# Substitutions in an antibody Fv against hepatic lectin

The target is hepatic lectin from Dacini: MKQAVILIAFLAALAQHVRAVELNVSKPVEGEDVLAKKIESRINGRIAPVDGERFIVSLSRMNWFAAYGFCSQQNAKLLSLELGKDDIKKQQFTDFINLYHIQIRNYWLSGNRLEDDITFRWGLGGLPLSYTDWAKNEPDNFGGQQRCMRLYTDMTWDDDGCVSINYAACQKY

The starting Fv, numbered sequentially along each chain: VH: EVQLVESGGGLIQPGGSLRLSCVVSGFTVSDYGMSWIRQAPGKGLEWVSVIIFKDLTSYADSVKGRFTISRDSSQNTLYLQMNSLRAEDTAVYYCARLHKGRDAWGQGTLVTVSS VL: DIQMTQSPSPLSASVGDRVTITCQASQDINNDLNWYQQKPGKAPKLLIHDSTTLEAGVPSRFSGSGSGTDFTFTISSLQPEDIATYYCQQDDEGPYTFGGGTKVEIK

The predicted pose of the binder on its target:
């Protein structure tokens, strides 16, 4: 009885994964397809991400370290906006969010100052920021522990505690 | 100096349409997320809609499908197109830049929907 | 949508009293909570953003605390000019919902 239920759930998850791969470039219909992905991901312990042409975003919130690992598992990396407000990926990411009708949310960026507590860098061991798009009065290091960077709901940058929970934004190679 | 000035409110019958305008000075309307917030007489604040970078929009469920937020950078103006108006849409409508450290609100414009 | 539940409402207190208003979110919103003051006939004014950070020019008797789902706004010593309605608002995820408001009156 229980093994049959587990097998049926596993087969349903496989079927949905195949459909998601086949439809990765198609425009989503809001509602049923998003809900179906959420149900199958709960069986696997996570809600399945939205996988587009250039970007992948999670539909579950997580801390920065989990987001870093999440993007790696998707054969991608956390979003970096190396050219600041003029980075073409800012426009491309906004277009992706609009195409898939995703709510306005906060997303982790790869930016962090984990190495020295001072210098923000893209990713682990990356180059320091050259251009910026900080929200006003950011980074403010609120609470003295804000070592990670997020894309705020207005698409500017904010520092945040690395253990806070935000959505993952991944860029494909 | 930052200034937001709403206009276009008035009395309208149920089922009618109005377009609210918010003329912005002191900043470029397309550089920030811009919101409409409403307040029914004697009631609390209700967020209505926001438009952010590259015209990504979001709406409260109560207005989705009936209201459309937009902006025109050449006139530095934010708009709210309100269609299929109902009595419960009666409120003072505020235009706002909801941006911490740079929060700015207009004085509001009254919309009354009455038979 | 994230529901914001605010209490008490209304509230009466004497000048000099400590006033406490609470706000509860229906899900974890990190510290992405703002407090607004609205005086009669005026547009709302942002007092506190990110749960605890006072806006420039806001008197130090105002403070905020909390993270996750439970947030508190405090006026350490109520003044006559603090007669207003206070709103919490989350900006963690759209739509950016407001609490129901707490009208503060002086006895």
């Amino acid at each position: 009885m229980k093994q049959a239920v587990i097998l049926i759930a596993f087969l349903a998850a496989l079927a949905q994964h195949v459909r998601a791969v086949e439809l990765n470039v198609s425009k989503p219909v809001e509602g049923e397809d998003v809900l179906a992905k959420k149900i199958e991901s709960r069986i696997n312990g996570r809600i399945a991400p939205v996988d587009g042409e250039r970007f992948i975003v999670s539909l579950s919130r997580m801390n920065w370290f989990a987001a870093y690992g999440f993007c790696s598992q998707q054969n991608a990396k956390l979003l970096s906006l190396e050219l600041g407000k003029d980075d073409i990926k800012k426009q491309q990411f906004t277009d992706f969010i609009n195409l898939y009708h995703i709510q306005i949310r906060n997303y982790w960026l790869s930016g962090n100052r984990l190495e020295d507590d001072i210098t923000f860098r893209w990713g682990l061991g990356g180059l320091p920021l050259s251009y910026t798009d900080w929200a006003k009065n950011e980074p403010d290091n609120f609470g003295g522990q804000q070592r990670c960077m997020r894309l705020y709901t207005d698409m500017t940058w904010d520092d945040d505690g690395c253990v806070s929970i935000n959505y993952a934004a991944c860029q494909k190679y | 100096e930052v200034q937001l000035v709403e206009s276009g409110g008035g009395l309208i019958q149920p089922g009618g349409s109005l377009r609210l305008s918010c003329v912005v000075s002191g900043f470029t309307v397309s550089d920030y997320g811009m919101s409409w917030i409403r307040q029914a007489p004697g009631k609390g604040l209700e967020w209505v809609s926001v438009i952010i970078f590259k015209d990504l929009t979001s709406y409260a469920d109560s207005v989705k499908g009936r209201f459309t937020i937009s902006r025109d950078s050449s006139q530095n103006t934010l708009y709210l197109q309100m269609n299929s108006l109902r009595a419960e849409d009666t409120a003072v409508y505020y235009c706002a830049r909801l941006h911490k450290g740079r929060d700015a609100w207009g004085q509001g414009t009254l919309v009354t929907v009455s038979s | 949508d994230i529901q914001m539940t605010q209490s008490p409402s209304p509230l009466s207190a004497s000048v000099g009293d400590r006033v406490t208003i609470t706000c509860q979110a229906s899900q974890d919103i990190n510290n992405d909570l703002n407090w607004y003051q609205q005086k009669p006939g005026k547009a709302p004014k942002l007092l506190i953003h990110d749960s605890t950070t006072l806006e420039a020019g806001v008197p130090s008797r105002f403070s905020g605390s909390g993270s996750g789902t439970d947030f508190t706004f405090t006026i350490s010593s109520l003044q006559p000019e603090d007669i207003a309605t206070y709103y919490c608002q989350q900006d963690d995820e759209g739509p950016y919902t407001f609490g129901g408001g707490t009208k503060v009156e002086i006895k």

All structures and outcomes here are computed, so each verdict reflects a score given to a predicted interface and not an experiment.

## VH L to Y at position 56

Q: What does L to Y at VH position 56, in CDR-H2, do?

A: The candidate is inferior by the score. VH L56 rests against target T94, I97 and N98 on a helix and I104 on a nearby loop, whereas tyrosine keeps only N98. The rigid ring probably fits this largely nonpolar patch poorly.

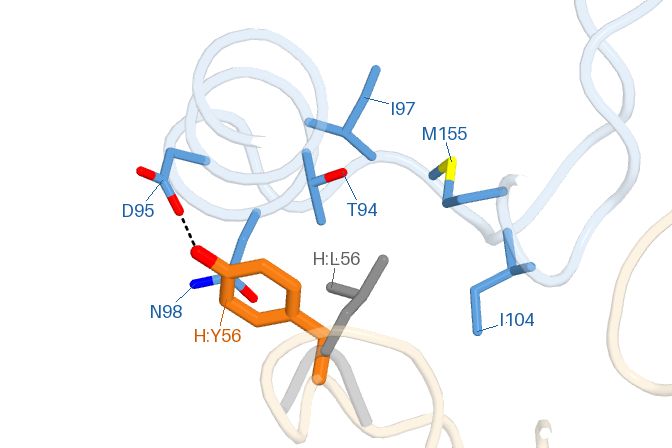
VH L to Y at position 56 near target T94, I97, N98 and I104, with the old side chain gray, the new one orange and the target blue. In every panel, a dashed line is a polar contact in that particular model; a bond that most other predictions lack is treated as absent in the text.

## VH F to Y at position 53

Q: How does F to Y at VH position 53, also in CDR-H2, fare?

A: It is predicted to be tolerated, with no real gain, and the parent sequence stays. The ring still lies against target K90, T94 and M155 but loses Q91, and the added hydroxyl finds no partner.

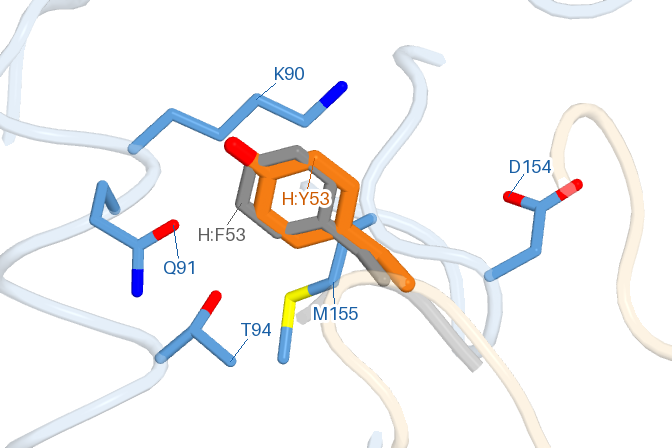
VH F to Y at position 53, with target K90, Q91, T94 and M155.

## VH L to K at position 56

Q: What about L to K at VH position 56?

A: This substitution is predicted to be damaging. Lysine hydrogen-bonds to target N98 and the I102 backbone and still touches I97 and I104, but loses T94. Together with the tyrosine result, this suggests that leucine's compact, nonpolar shape matters more here than added hydrogen bonds.

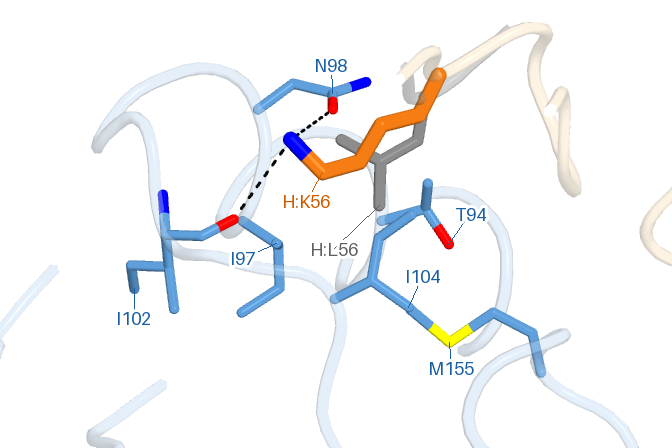
VH L to K at position 56, with target T94, I97, N98, I102 and I104.

## VL P to N at position 95

Q: Does P to N at VL position 95, in CDR-L3, matter?

A: The score is essentially unchanged, so proline stays. Both residues only graze target Q103, and contact shifts elsewhere seem to balance out.

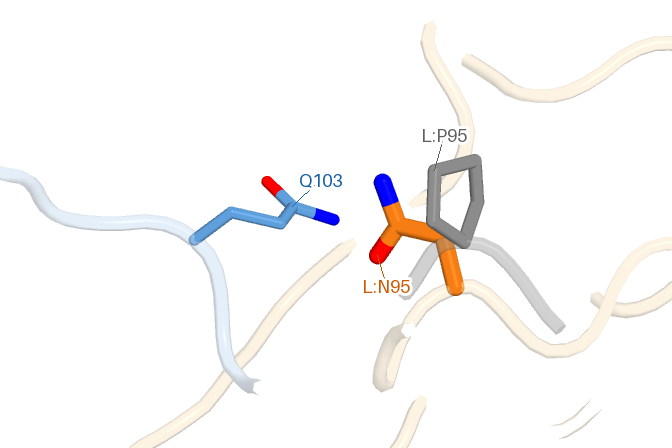
VL P to N at position 95, with target Q103.

## VH L to R at position 98 and VL G to S at position 94

Q: What follows from pairing L to R at VH position 98 (CDR-H3) with G to S at VL position 94 (CDR-L3)?

A: The pair is superior by the score, and both enter the parent sequence. VH L98 has no stable contact, while the longer, polar arginine reaches target T153 and hydrogen-bonds to it. VL S94 retains glycine's backbone pairing with target I104 and adds hydrogen bonds to Q103 and the I104 backbone. These gains may outweigh hydrogen bonds lost elsewhere, though neither substitution can be credited alone.

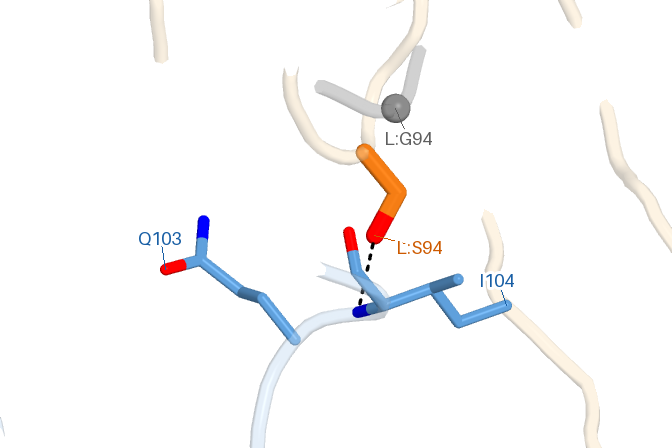
VL G to S at position 94, with target Q103 and I104.

## VL T to S at position 52

Q: What is the effect of T to S at VL position 52, in CDR-L2?

A: It is neutral by the score and is not kept. Without threonine's methyl group, packing against target F142 fades to a light touch, so this contact appears to contribute little.

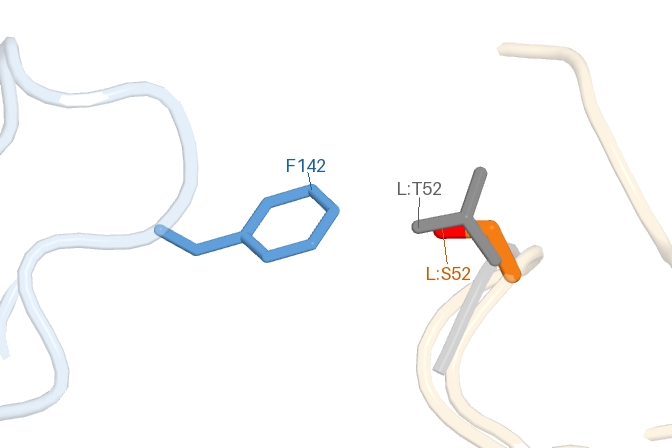
VL T to S at position 52, with target F142.

## VL I to E at position 29 and S to R at position 94

Q: How do I to E at VL position 29 (CDR-L1) and S to R at VL position 94 fare together?

A: The combination is predicted to be damaging. VL E29 gives up isoleucine's faint contact with target R61. VL R94 reaches target T153 but loses serine's hydrogen bonds to the I104 backbone, and CDR-H2 sheds some packing. Arginine may unsettle the loop pairing, or glutamate may disturb CDR-L1; the two effects cannot be separated.

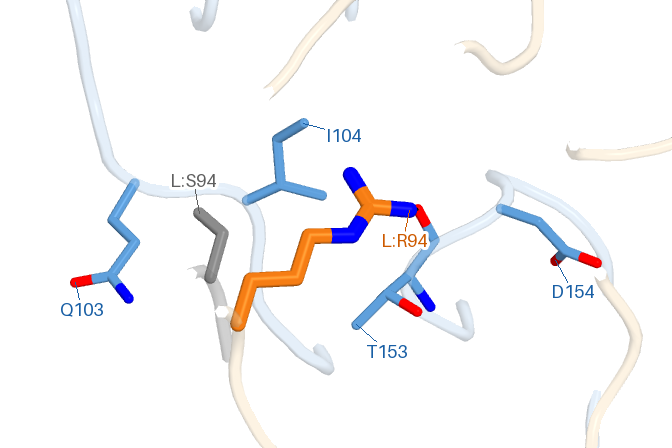
VL S to R at position 94, with target Q103, I104, T153 and D154.

## VL Y to T at position 96

Q: What happens with Y to T at VL position 96, in CDR-L3?

A: The result is inferior to the parent sequence by the score. Tyrosine packs against target T153, while threonine makes no lasting contact, probably because it is too short to span the gap.

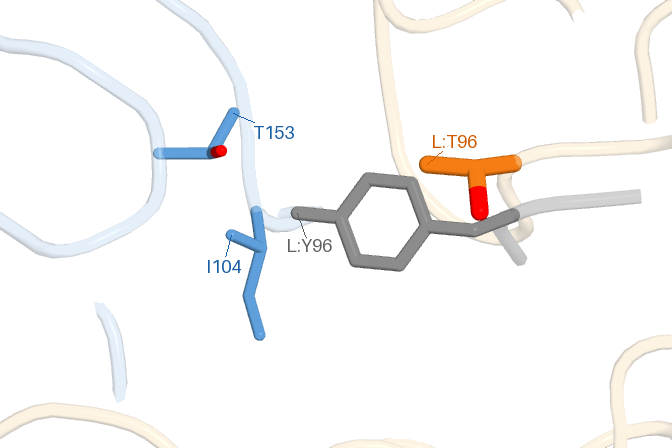
VL Y to T at position 96, with target I104 and T153.

## VH I to V at position 52

Q: How does I to V at VH position 52, in CDR-H2, compare?

A: Valine is predicted to be advantageous and is carried forward. It keeps isoleucine's contact with target D154 but loses I104. Meanwhile, VH L56 gains packing against target M155, and VL D92 regains a hydrogen bond to target N106. The smaller side chain may let its neighbours settle closer, since its own contacts do not explain the gain.

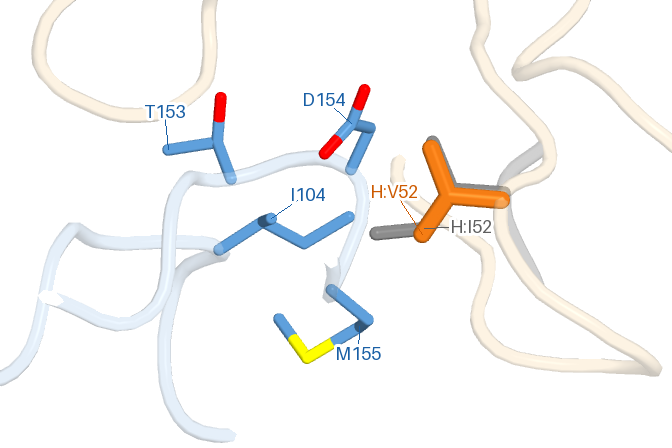
VH I to V at position 52, with target I104, T153, D154 and M155.

## VL D to N at position 28

Q: What does D to N at VL position 28, in CDR-L1, do?

A: It is predicted to be tolerated, without benefit, and aspartate stays. Both residues touch target I165 and hydrogen-bond to R61 through their own backbone, which may be why the charge matters little.

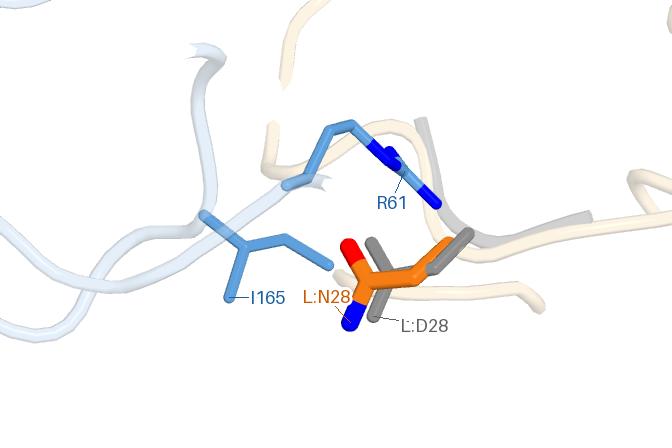
VL D to N at position 28, with target R61 and I165.

## VL Y to F at position 96

Q: And Y to F at VL position 96?

A: Phenylalanine is superior by the score and joins the parent sequence. In the parent, tyrosine packs against target I104 and T153 and hydrogen-bonds to the I104 backbone. Phenylalanine keeps the packing without that bond. Given the threonine result, the ring appears to be what counts, and the hydroxyl may cost more to bury than its bond repays.

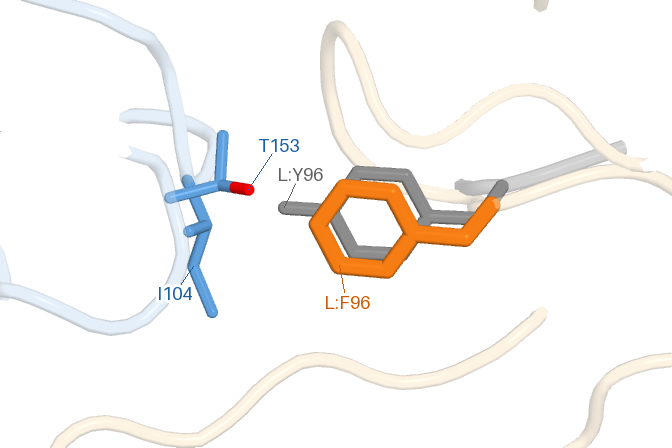
VL Y to F at position 96, with target I104 and T153.

## VL P to L at position 95

Q: What comes of P to L at VL position 95?

A: By the score, this candidate is inferior. Leucine, like proline, just brushes target Q103, but neighbouring VL E93 loses its hydrogen bond to that residue. Asparagine was tolerated here in an earlier parent, so losing proline is unlikely to be the whole cause, and the contacts leave the reason uncertain.

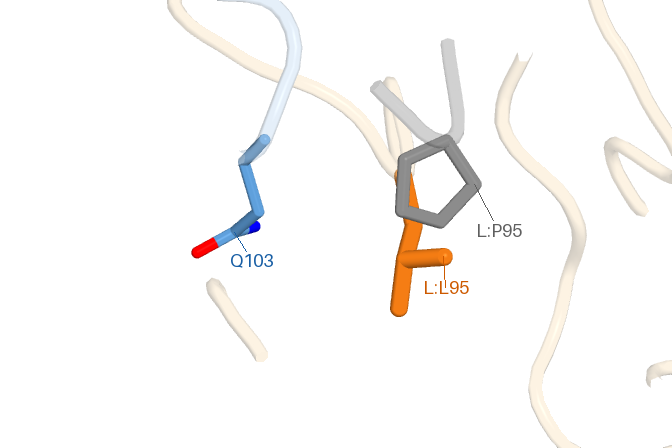
VL P to L at position 95, with target Q103.

## VL N to R at position 31

Q: How does N to R at VL position 31, in CDR-L1, fare?

A: It is predicted to be advantageous and is retained. Asparagine only skims target F142 and R150, whereas arginine packs against F142, plausibly because its long chain and flat, charged tip suit an aromatic ring. Next door, VL N30 trades a hydrogen bond to the target I165 backbone for one to D160.

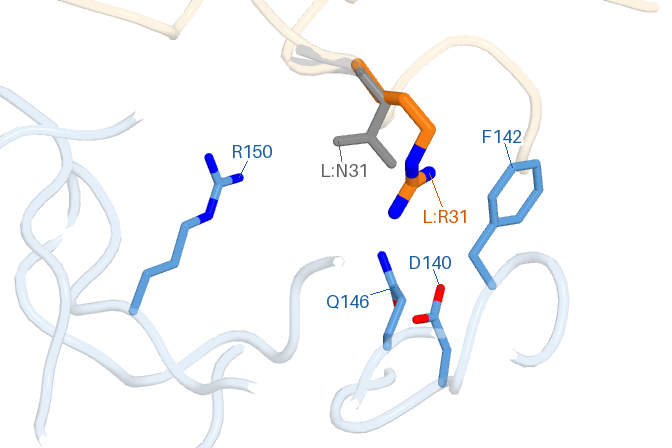
VL N to R at position 31, with target D140, F142, Q146 and R150.

## VH F to Y at position 53 and VL N to D at position 30

Q: What results from F to Y at VH position 53 together with N to D at VL position 30, in CDR-L1?

A: The pair is inferior by the score and is dropped. VH Y53 keeps all of phenylalanine's packing. VL D30 gains a salt bridge to target R150, but the hydrogen bond to target D160 gives way to two negative charges close together, and CDR-H3 loses contacts. Since tyrosine alone was tolerated in an earlier parent, aspartate is the likelier cause, though it is not tested alone.

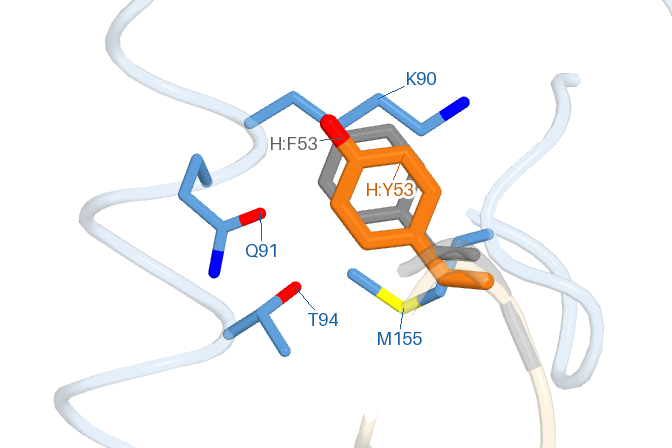
VH F to Y at position 53, with target K90, Q91, T94 and M155.

## The resulting design

The best design carries VH V52 and R98 with VL R31, S94 and F96. It is far superior to the start by the score, and its interface is predicted with confidence.

Its sequence: VH: EVQLVESGGGLIQPGGSLRLSCVVSGFTVSDYGMSWIRQAPGKGLEWVSVIVFKDLTSYADSVKGRFTISRDSSQNTLYLQMNSLRAEDTAVYYCARRHKGRDAWGQGTLVTVSS VL: DIQMTQSPSPLSASVGDRVTITCQASQDINRDLNWYQQKPGKAPKLLIHDSTTLEAGVPSRFSGSGSGTDFTFTISSLQPEDIATYYCQQDDESPFTFGGGTKVEIK

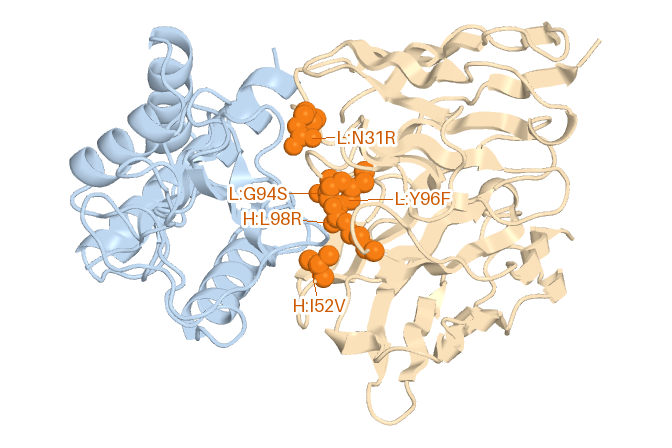
The whole final complex, with the target pale blue, the binder pale orange and side chains that differ from the start as orange spheres.

## What this target wants from a binder

The predictions favor nonpolar packing along the target's K90 to N98 helix and nearby I104 and M155, with an aromatic ring at VH 53 and leucine at VH 56. They prefer valine to isoleucine at VH 52, and phenylalanine at VL 96 against target I104 and T153.

Polar contacts surround this packing. VL S94 hydrogen-bonds to target Q103 and I104, and VH R98 to target T153, the two being favored as a pair. Arginine suits VL 31 beside target F142, and a neutral amide appears to suit VL 30 beside target D160. Salt bridges from VL D32 to target R150, VL E93 to target R105 and VH K100 to target E138 appear in both the first and final models, although their value is untested.

The predictions disfavor tyrosine or lysine at VH 56, threonine at VL 96 and leucine at VL 95. With less certainty, they also disfavor VL E29 combined with VL R94, and a negative charge at VL 30. An added hydrogen bond or salt bridge does not guarantee a gain, especially if it costs packing or brings like charges together.